Design review of a minibinder against an Actinomycetes Nudix hydrolase domain-containing protein

Target sequence: MRDGDGWTQCTLGHRHWGLFGAAGLLAVTVGRPYVLMQHRAPWSHGGDTWGVPGGARGSTETARVAAERETVEETALDVSRLTQVGEHVADHGTWSYTTIVATVPERLPVVPDRESVALLWVPADEVTSLPLLPAFAAAWPALQALLP

Starting binder sequence: SRQEILEEMRRLFGDKKVTMVEAGGIAYLIIIYMVGGQQRRKIVSIEVEHLSDEEIRRRFTRFAEALEEELRQ

Folding the sequences together gives this model.
Amino acid sequence: MRDGDGWTQCTLGHRHWGLFGAAGLLAVTVGRPYVLMQHRAPWSHGGDTWGVPGGARGSTETARVAAERETVEETALDVSRLTQVGEHVADHGTWSYTTIVATVPERLPVVPDRESVALLWVPADEVTSLPLLPAFAAAWPALQALLP
Amino acid sequence: SRQEILEEMRRLFGDKKVTMVEAGGIAYLIIIYMVGGQQRRKIVSIEVEHLSDEEIRRRFTRFAEALEEELRQ
């Protein structure tokens, strides 16, 4: 268990997972943009919805480090192939979620873990046709604007 | 005012392009900057419907200071 695992409450009274915030990765291919999407397992937070790989940050991790660590654990994506182009922060005061936006040269191989039903490279313009995790759906307009 | 906040953010970020857009009760601070010759973009979203302008300014200022610290490393 990492030292960031745990529930916290933001200044608006909402509960969030991650004592030091959370981070995730939006990987996008160059050219026609495909983004890596994760179908979350029914028993996980936001189960049976789609989002990006991610999780709680540790106390000494940057958002980039946490996002890559969670992505490797959940997808086996070769994170050495990433080039960061931006990031989005959903700021809730004392808690935040940071999504790192990074390019990959192509739709790289991925392997789902126990927390994923499926992984799929989805054309960016088709993402909203998926049943999205509500927090991710709220972030999607900003994330889409960050794609190259 | 929101315009005053944006002008303050532009001064704080100096050589970076900064804008603010508000839609549906959410304020978006948009920052375009350079890292190692590559352009990066950062967007911060804050639910502002129940926040004072002073609180919004404080959050964006904290974000600007954090970004400047990150870039100095």

The structures and binding effects described here all come from computation, and none has been measured.

1. The first candidate changes Ile46 to His in the binder's third strand, where the isoleucine rests against target Asp91. The predicted effect on binding is negative relative to the template, meaning the best design so far, here the starting binder. His46 still touches Asp91, but binder Arg59 loses its salt bridge to that residue, which may explain the cost.

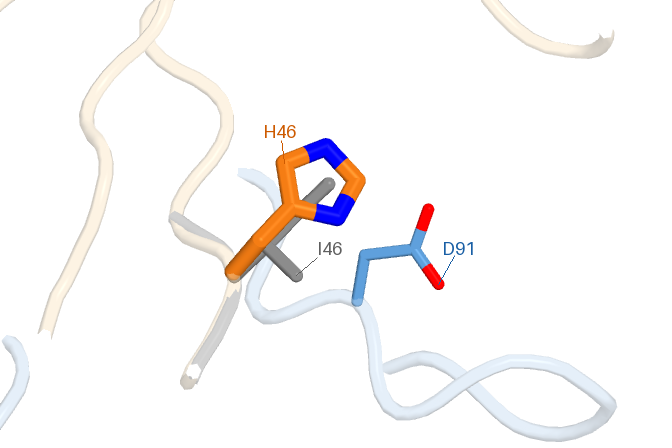
Ile46 to His beside target Asp91, with the old side chain gray, the new one orange and target residues blue. Only one of the repeated predictions is pictured each time, with dashes for its possible hydrogen bonds; a bond that most other predictions lack is treated as absent in the text.

2. This candidate pairs Ser45 to Thr with Ile46 to Lys. Ser45 hydrogen-bonds to target His88 and pairs its backbone with target Val89 and Asp91, while Ile46 touches Asp91. The variant is predicted to bind far less tightly than the template. Thr45 keeps the serine's bonds and presses on His88, and Lys46 gains a salt bridge to Asp91, but binder Arg41 and Arg59 lose hydrogen bonds to target Leu147 and Thr11, respectively. Neither edit can be blamed alone.

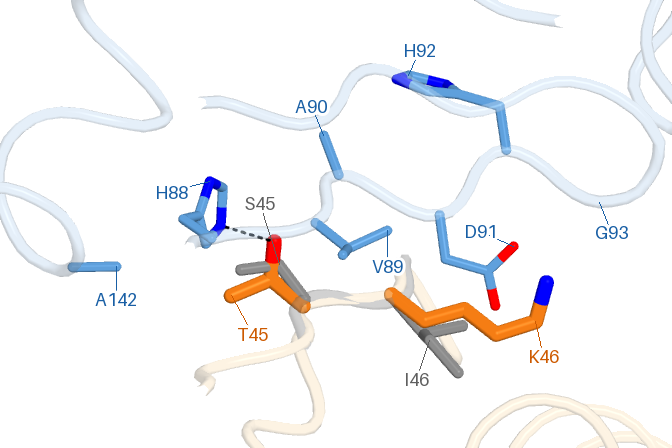
Ser45 to Thr and Ile46 to Lys, with target His88 through Gly93 and Ala142.

3. Arg41 to His alters a third-strand residue that pairs with the backbone of target Val85 and Glu87, lies against target Leu146 and hydrogen-bonds to the target backbone from Ala145 to Leu147. Predicted affinity sinks far below the template's. His41 preserves the strand pairing and the Leu146 contact but loses the other hydrogen bonds, perhaps because its short, rigid side chain lacks the reach.

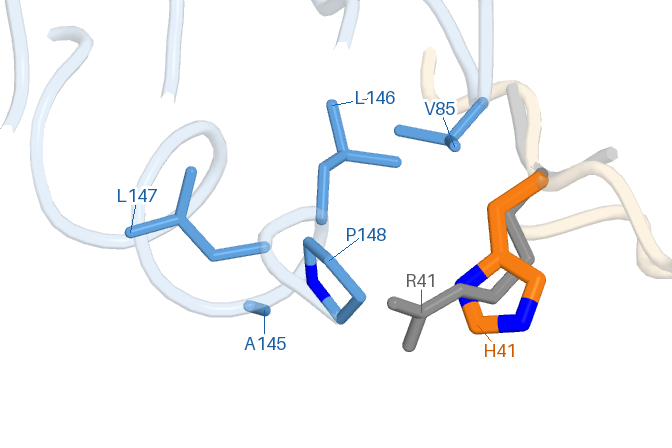
Arg41 to His, with target Val85 and Ala145 through Pro148.

4. Ile43 to Trp comes together with Arg59 to Asn. Ile43, on the third strand, pairs with the backbone of target Glu87 and Val89 and nestles against target His88, Ala142 and Leu146. Arg59, on the binder's second helix, hydrogen-bonds to target Thr11 and forms a salt bridge with target Asp91. Following these edits, the modelled complex is far less stable. No reliable binding arrangement emerges, so contacts cannot apportion the loss.

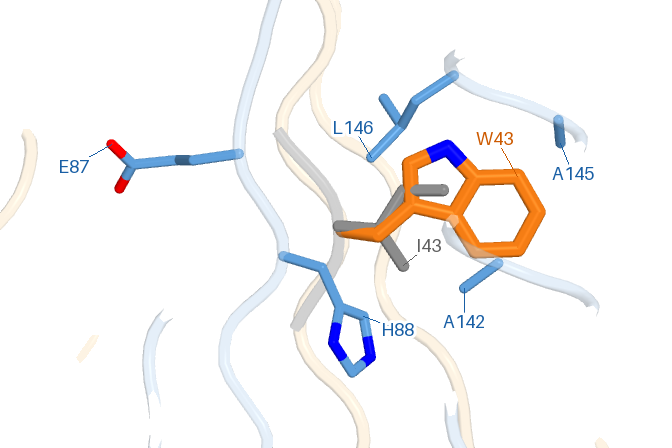
Ile43 to Trp, with target Glu87, His88, Ala142, Ala145 and Leu146.

5. Ile43 to Trp now stands alone, replacing the side chain that meets target His88, Ala142 and Leu146. In summary, the prediction is a large setback. Again the binder cannot be placed with confidence, so tryptophan is enough to do harm even with Arg59 present. Its ring is probably too bulky for this space between the target's strand and helix.

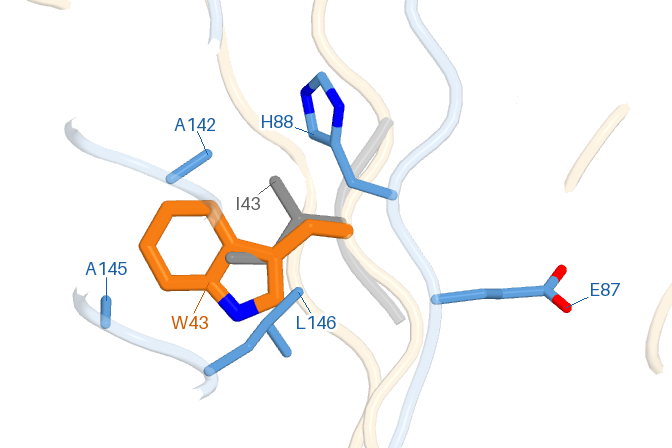
Ile43 to Trp near target His88, Ala142 and Leu146.

6. Arg59 to Tyr replaces the binder's link to target Thr11 and Asp91. Introduced into the template, the edit gives a lower predicted affinity. Tyr59 leans on target Gly93, and binder Glu47 picks up a contact with target Leu12. These apparently do not repay the loss of arginine's hydrogen bond and charge pairing.

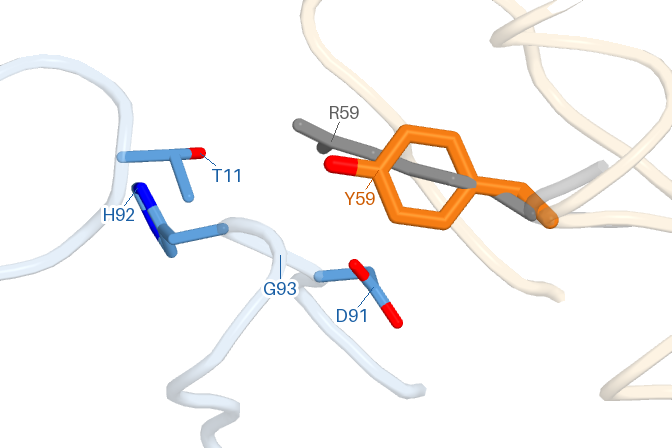
Arg59 to Tyr, with target Thr11, Asp91, His92 and Gly93.

7. This candidate combines Arg41 to Lys with Glu68 to Leu. Arg41 reaches the target backbone from Ala145 to Leu147, whereas Glu68, on the second helix, has no lasting target contact. The predicted effect on binding is positive, and both edits enter the template. Lys41 retains the strand pairing and the contact with target Leu146, though not arginine's extra hydrogen bonds, and Leu68 stays off the interface. Binder Arg40 gains a hydrogen bond to the backbone of target Gln84, and binder Arg59 settles against target Asp91 and Gly93. These adjustments may account for the gain, but neither edit is tested alone.

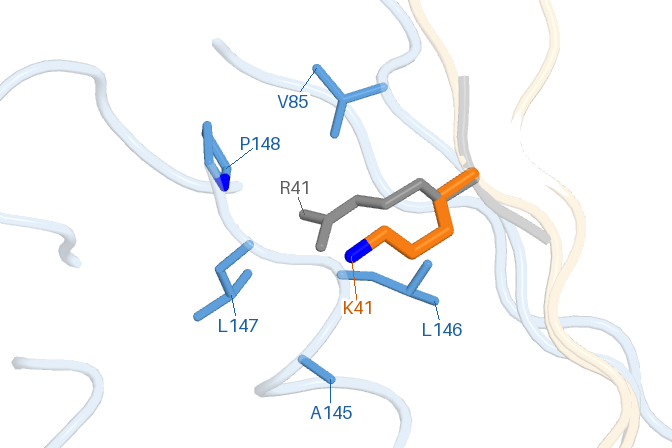
Arg41 to Lys, with target Val85 and Ala145 through Pro148.

8. Arg59 to Met replaces a side chain that now touches target Thr11 and Gly93 and engages both the backbone and the charge of target Asp91. The variant is expected to bind much less tightly than the template. Met59 merely rests on Asp91, which binder Val44 now also touches. Methionine is long and flexible, so the missing ingredients are probably arginine's charge and hydrogen-bond donors.

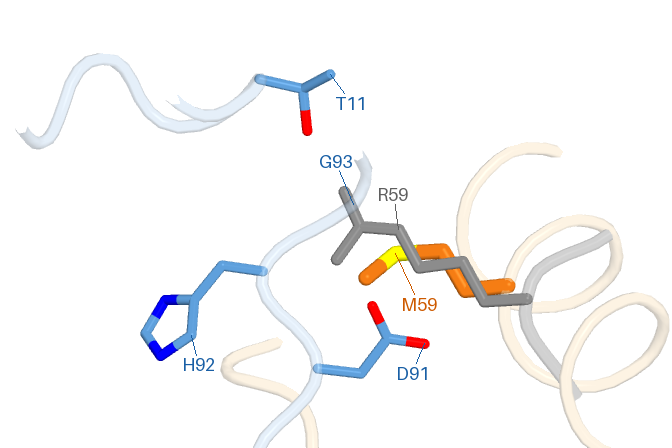
Arg59 to Met, with target Thr11 and Asp91 through Gly93.

9. Ile46 to Leu moves the branch point of a binder side chain lying against target Asp91. Predicted affinity stays about level with the template, which keeps isoleucine. Leu46 makes the same contact, and binder Arg59 loses its close packing against Asp91 but keeps the salt bridge. A similar aliphatic residue seems to serve equally well here.

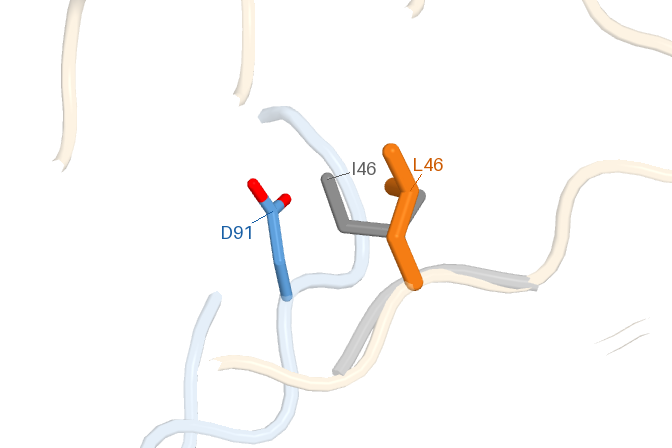
Ile46 to Leu beside target Asp91.

10. Phe13 to Leu falls in the binder's first helix, at a position with no persistent target contact. Following the edit, the complex is computed to be more stable, and Leu13 joins the template. The leucine does not engage the target either, and binder Ile46 loses its contact with target Asp91. The contacts do not explain the gain, although altered packing within the binder is one possibility.

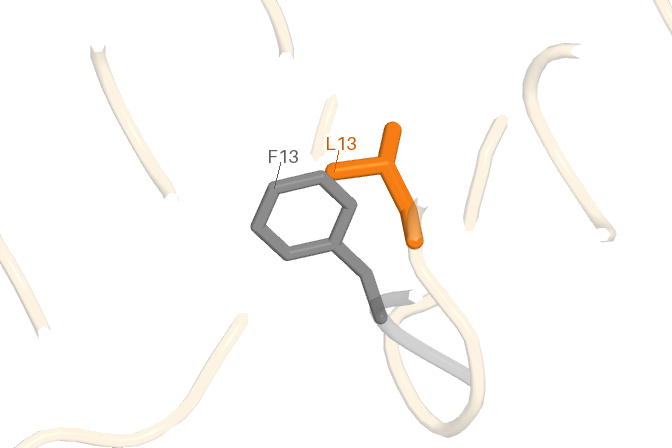
Phe13 to Leu, with no target residue near enough to be drawn.

11. Ile43 to Glu is paired with Arg59 to His. The isoleucine sits against target His88, Ala142 and Leu146, and the arginine against target Asp91 and Gly93. The pair amounts to a large predicted setback. The model yields no trustworthy placement of the binder. Putting a charge in a largely nonpolar site and removing a salt-bridge partner could each contribute, but their effects are not separated.

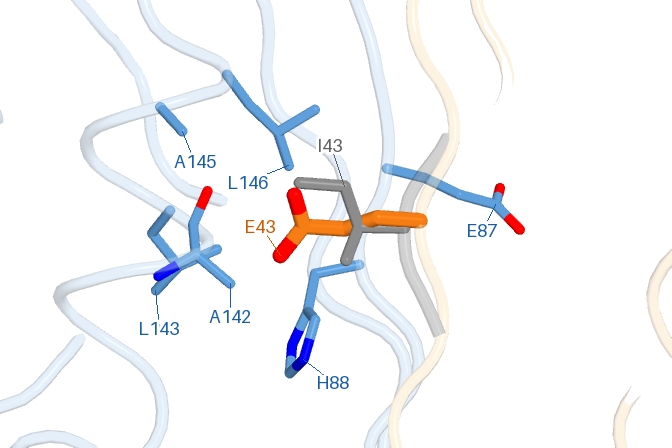
Ile43 to Glu, overlaid on the template's pose, with target His88, Ala142, Leu143 and Leu146.

12. Glu47 to Tyr changes a third-strand residue that touches target Leu12. In the binder, this edit leaves predicted affinity roughly conserved, and it is not carried forward. Tyr47 lies against target His92 instead, apparently trading one loop contact for another of similar worth.

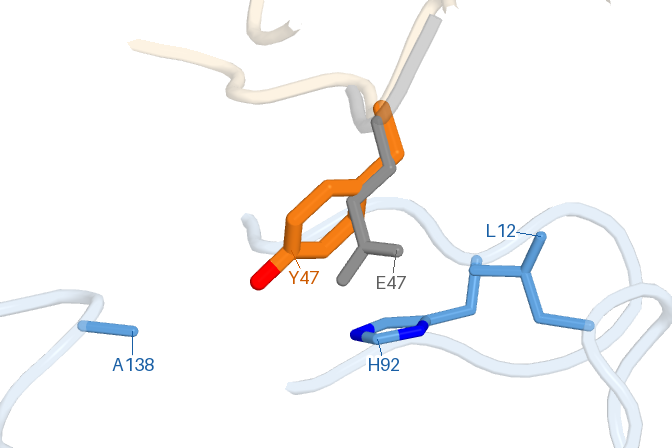
Glu47 to Tyr, with target Leu12, His92 and Ala138.

13. Val44 to Tyr enlarges a third-strand side chain that meets target Val89. The computed effect on binding is strongly negative. Tyr44 still meets Val89, binder Ser45 adds a hydrogen bond to that residue's backbone, and binder Ile46 again touches target Asp91. However, binder Arg59 loses its hydrogen bond to the Asp91 backbone and its packing against target Asp91 and Gly93. The large ring may disturb how the binder's helix sits on the target.

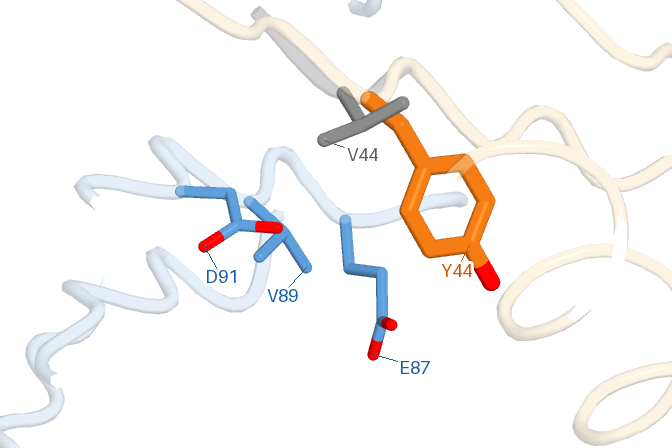
Val44 to Tyr, with target Glu87, Val89 and Asp91.

14. Ile43 to Trp returns on the updated template, where isoleucine still fits against target His88, Ala142 and Leu146. The variant is predicted to bind far less tightly. This time a pose is available: Trp43 keeps those contacts and the strand pairing, and also reaches target Ala145. Binder Lys41 loses a hydrogen bond that it makes in this template to the Ala145 backbone, and binder Arg59 loses its bond to the backbone of target Asp91. The extra bulk seems to come at the expense of other interactions.

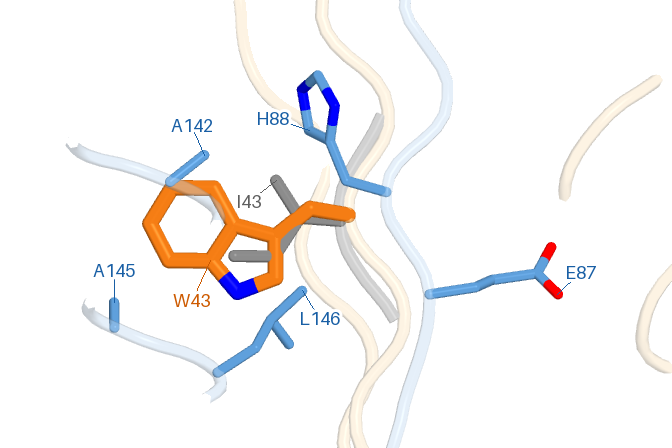
Ile43 to Trp among target His88, Ala142, Ala145 and Leu146.

15. Ser45 to Arg replaces the binder's small hydrogen-bond partner for target His88. Modelled affinity falls far below the template's. Arg45 keeps the backbone pairing and touches His88 without bonding to it, and the binder shifts on the target. Binder Lys41 and Arg59 lose their hydrogen bonds to the target backbone at Ala145 and Asp91, suggesting that a long side chain cannot fit without moving the interface.

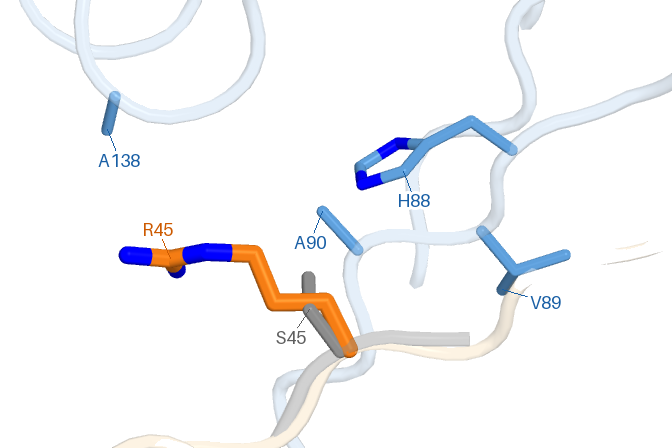
Ser45 to Arg, with target His88, Val89, Ala90 and Ala138.

16. Ser45 to Tyr puts an aromatic ring in place of the same serine, which bonds to target His88. Following the edit, the predicted complex is much less stable. Tyr45 lies against target His88 and Ala90 and keeps the strand pairing, but the His88 hydrogen bond disappears. So do binder Lys41's bond to target Ala145, binder Val44's contact with target Val89 and binder Arg59's salt bridge to target Asp91. Crowding is again a likely cause.

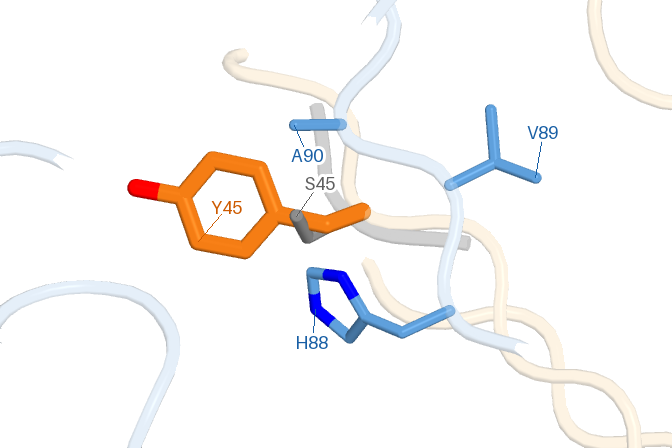
Ser45 to Tyr, with target His88, Val89 and Ala90.

17. Phe63 to Asn changes a residue on the binder's second helix that rests on target Val89. In summary, the prediction is an improvement, and the edit is kept. Asn63 gives up that contact for a hydrogen bond to target Asp91, while binder Ser45 gains close contact with target His88. A small amide donor seems to suit the acidic Asp91 neighbourhood better than a phenyl ring.

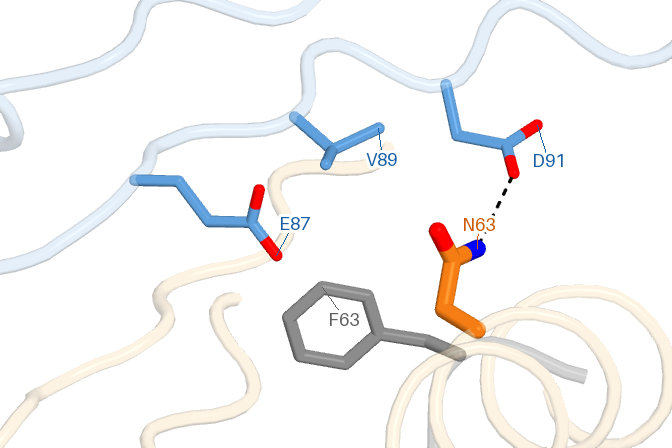
Phe63 to Asn, with target Glu87, Val89 and Asp91.

The best design overall is candidate 17, which carries Phe13 to Leu, Arg41 to Lys, Phe63 to Asn and Glu68 to Leu. It is predicted to bind far better than the starting binder, and its interface is modelled with confidence.

Final binder sequence: SRQEILEEMRRLLGDKKVTMVEAGGIAYLIIIYMVGGQQRKKIVSIEVEHLSDEEIRRRFTRNAEALLEELRQ

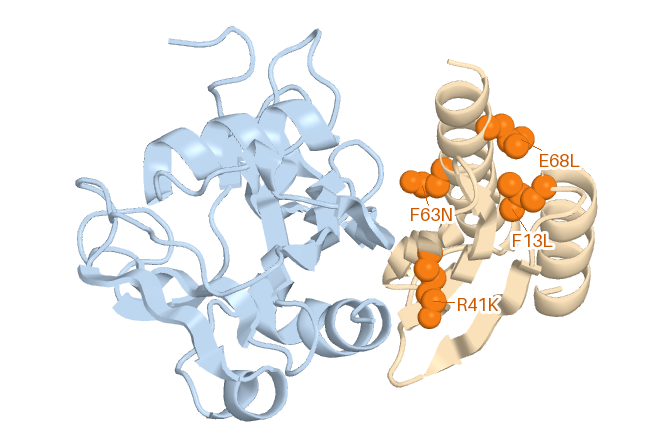
The whole final complex, with the target pale blue, the binder pale orange and the side chains that differ from the start as orange spheres.

For this target, the predictions favor a binder strand that pairs, through positions 41, 43 and 45, with the target backbone from Val85 to Asp91. They favor a long, flexible, basic residue at binder position 41, isoleucine at 43 against target His88, Ala142 and Leu146, compact valine at 44 against target Val89, and serine at 45 to hydrogen-bond with target His88. Binder Arg40 against target Gln84 and Val85, and the salt bridge from binder Lys42 to target Glu87, also belong to the modelled interface, although neither position is varied.

On the binder's helix, the predictions favor positive charge and hydrogen-bond donors around target Asp91, supplied in the final design by Arg59, Arg62 and Asn63. Leucine at binder position 46 and tyrosine at 47 are tolerated, and positions off the interface, such as 13, can matter too. The predictions argue against histidine at 41 or 46, bulky side chains at 43, 44 or 45, and uncharged replacements for Arg59, even when the substitution adds a contact of its own.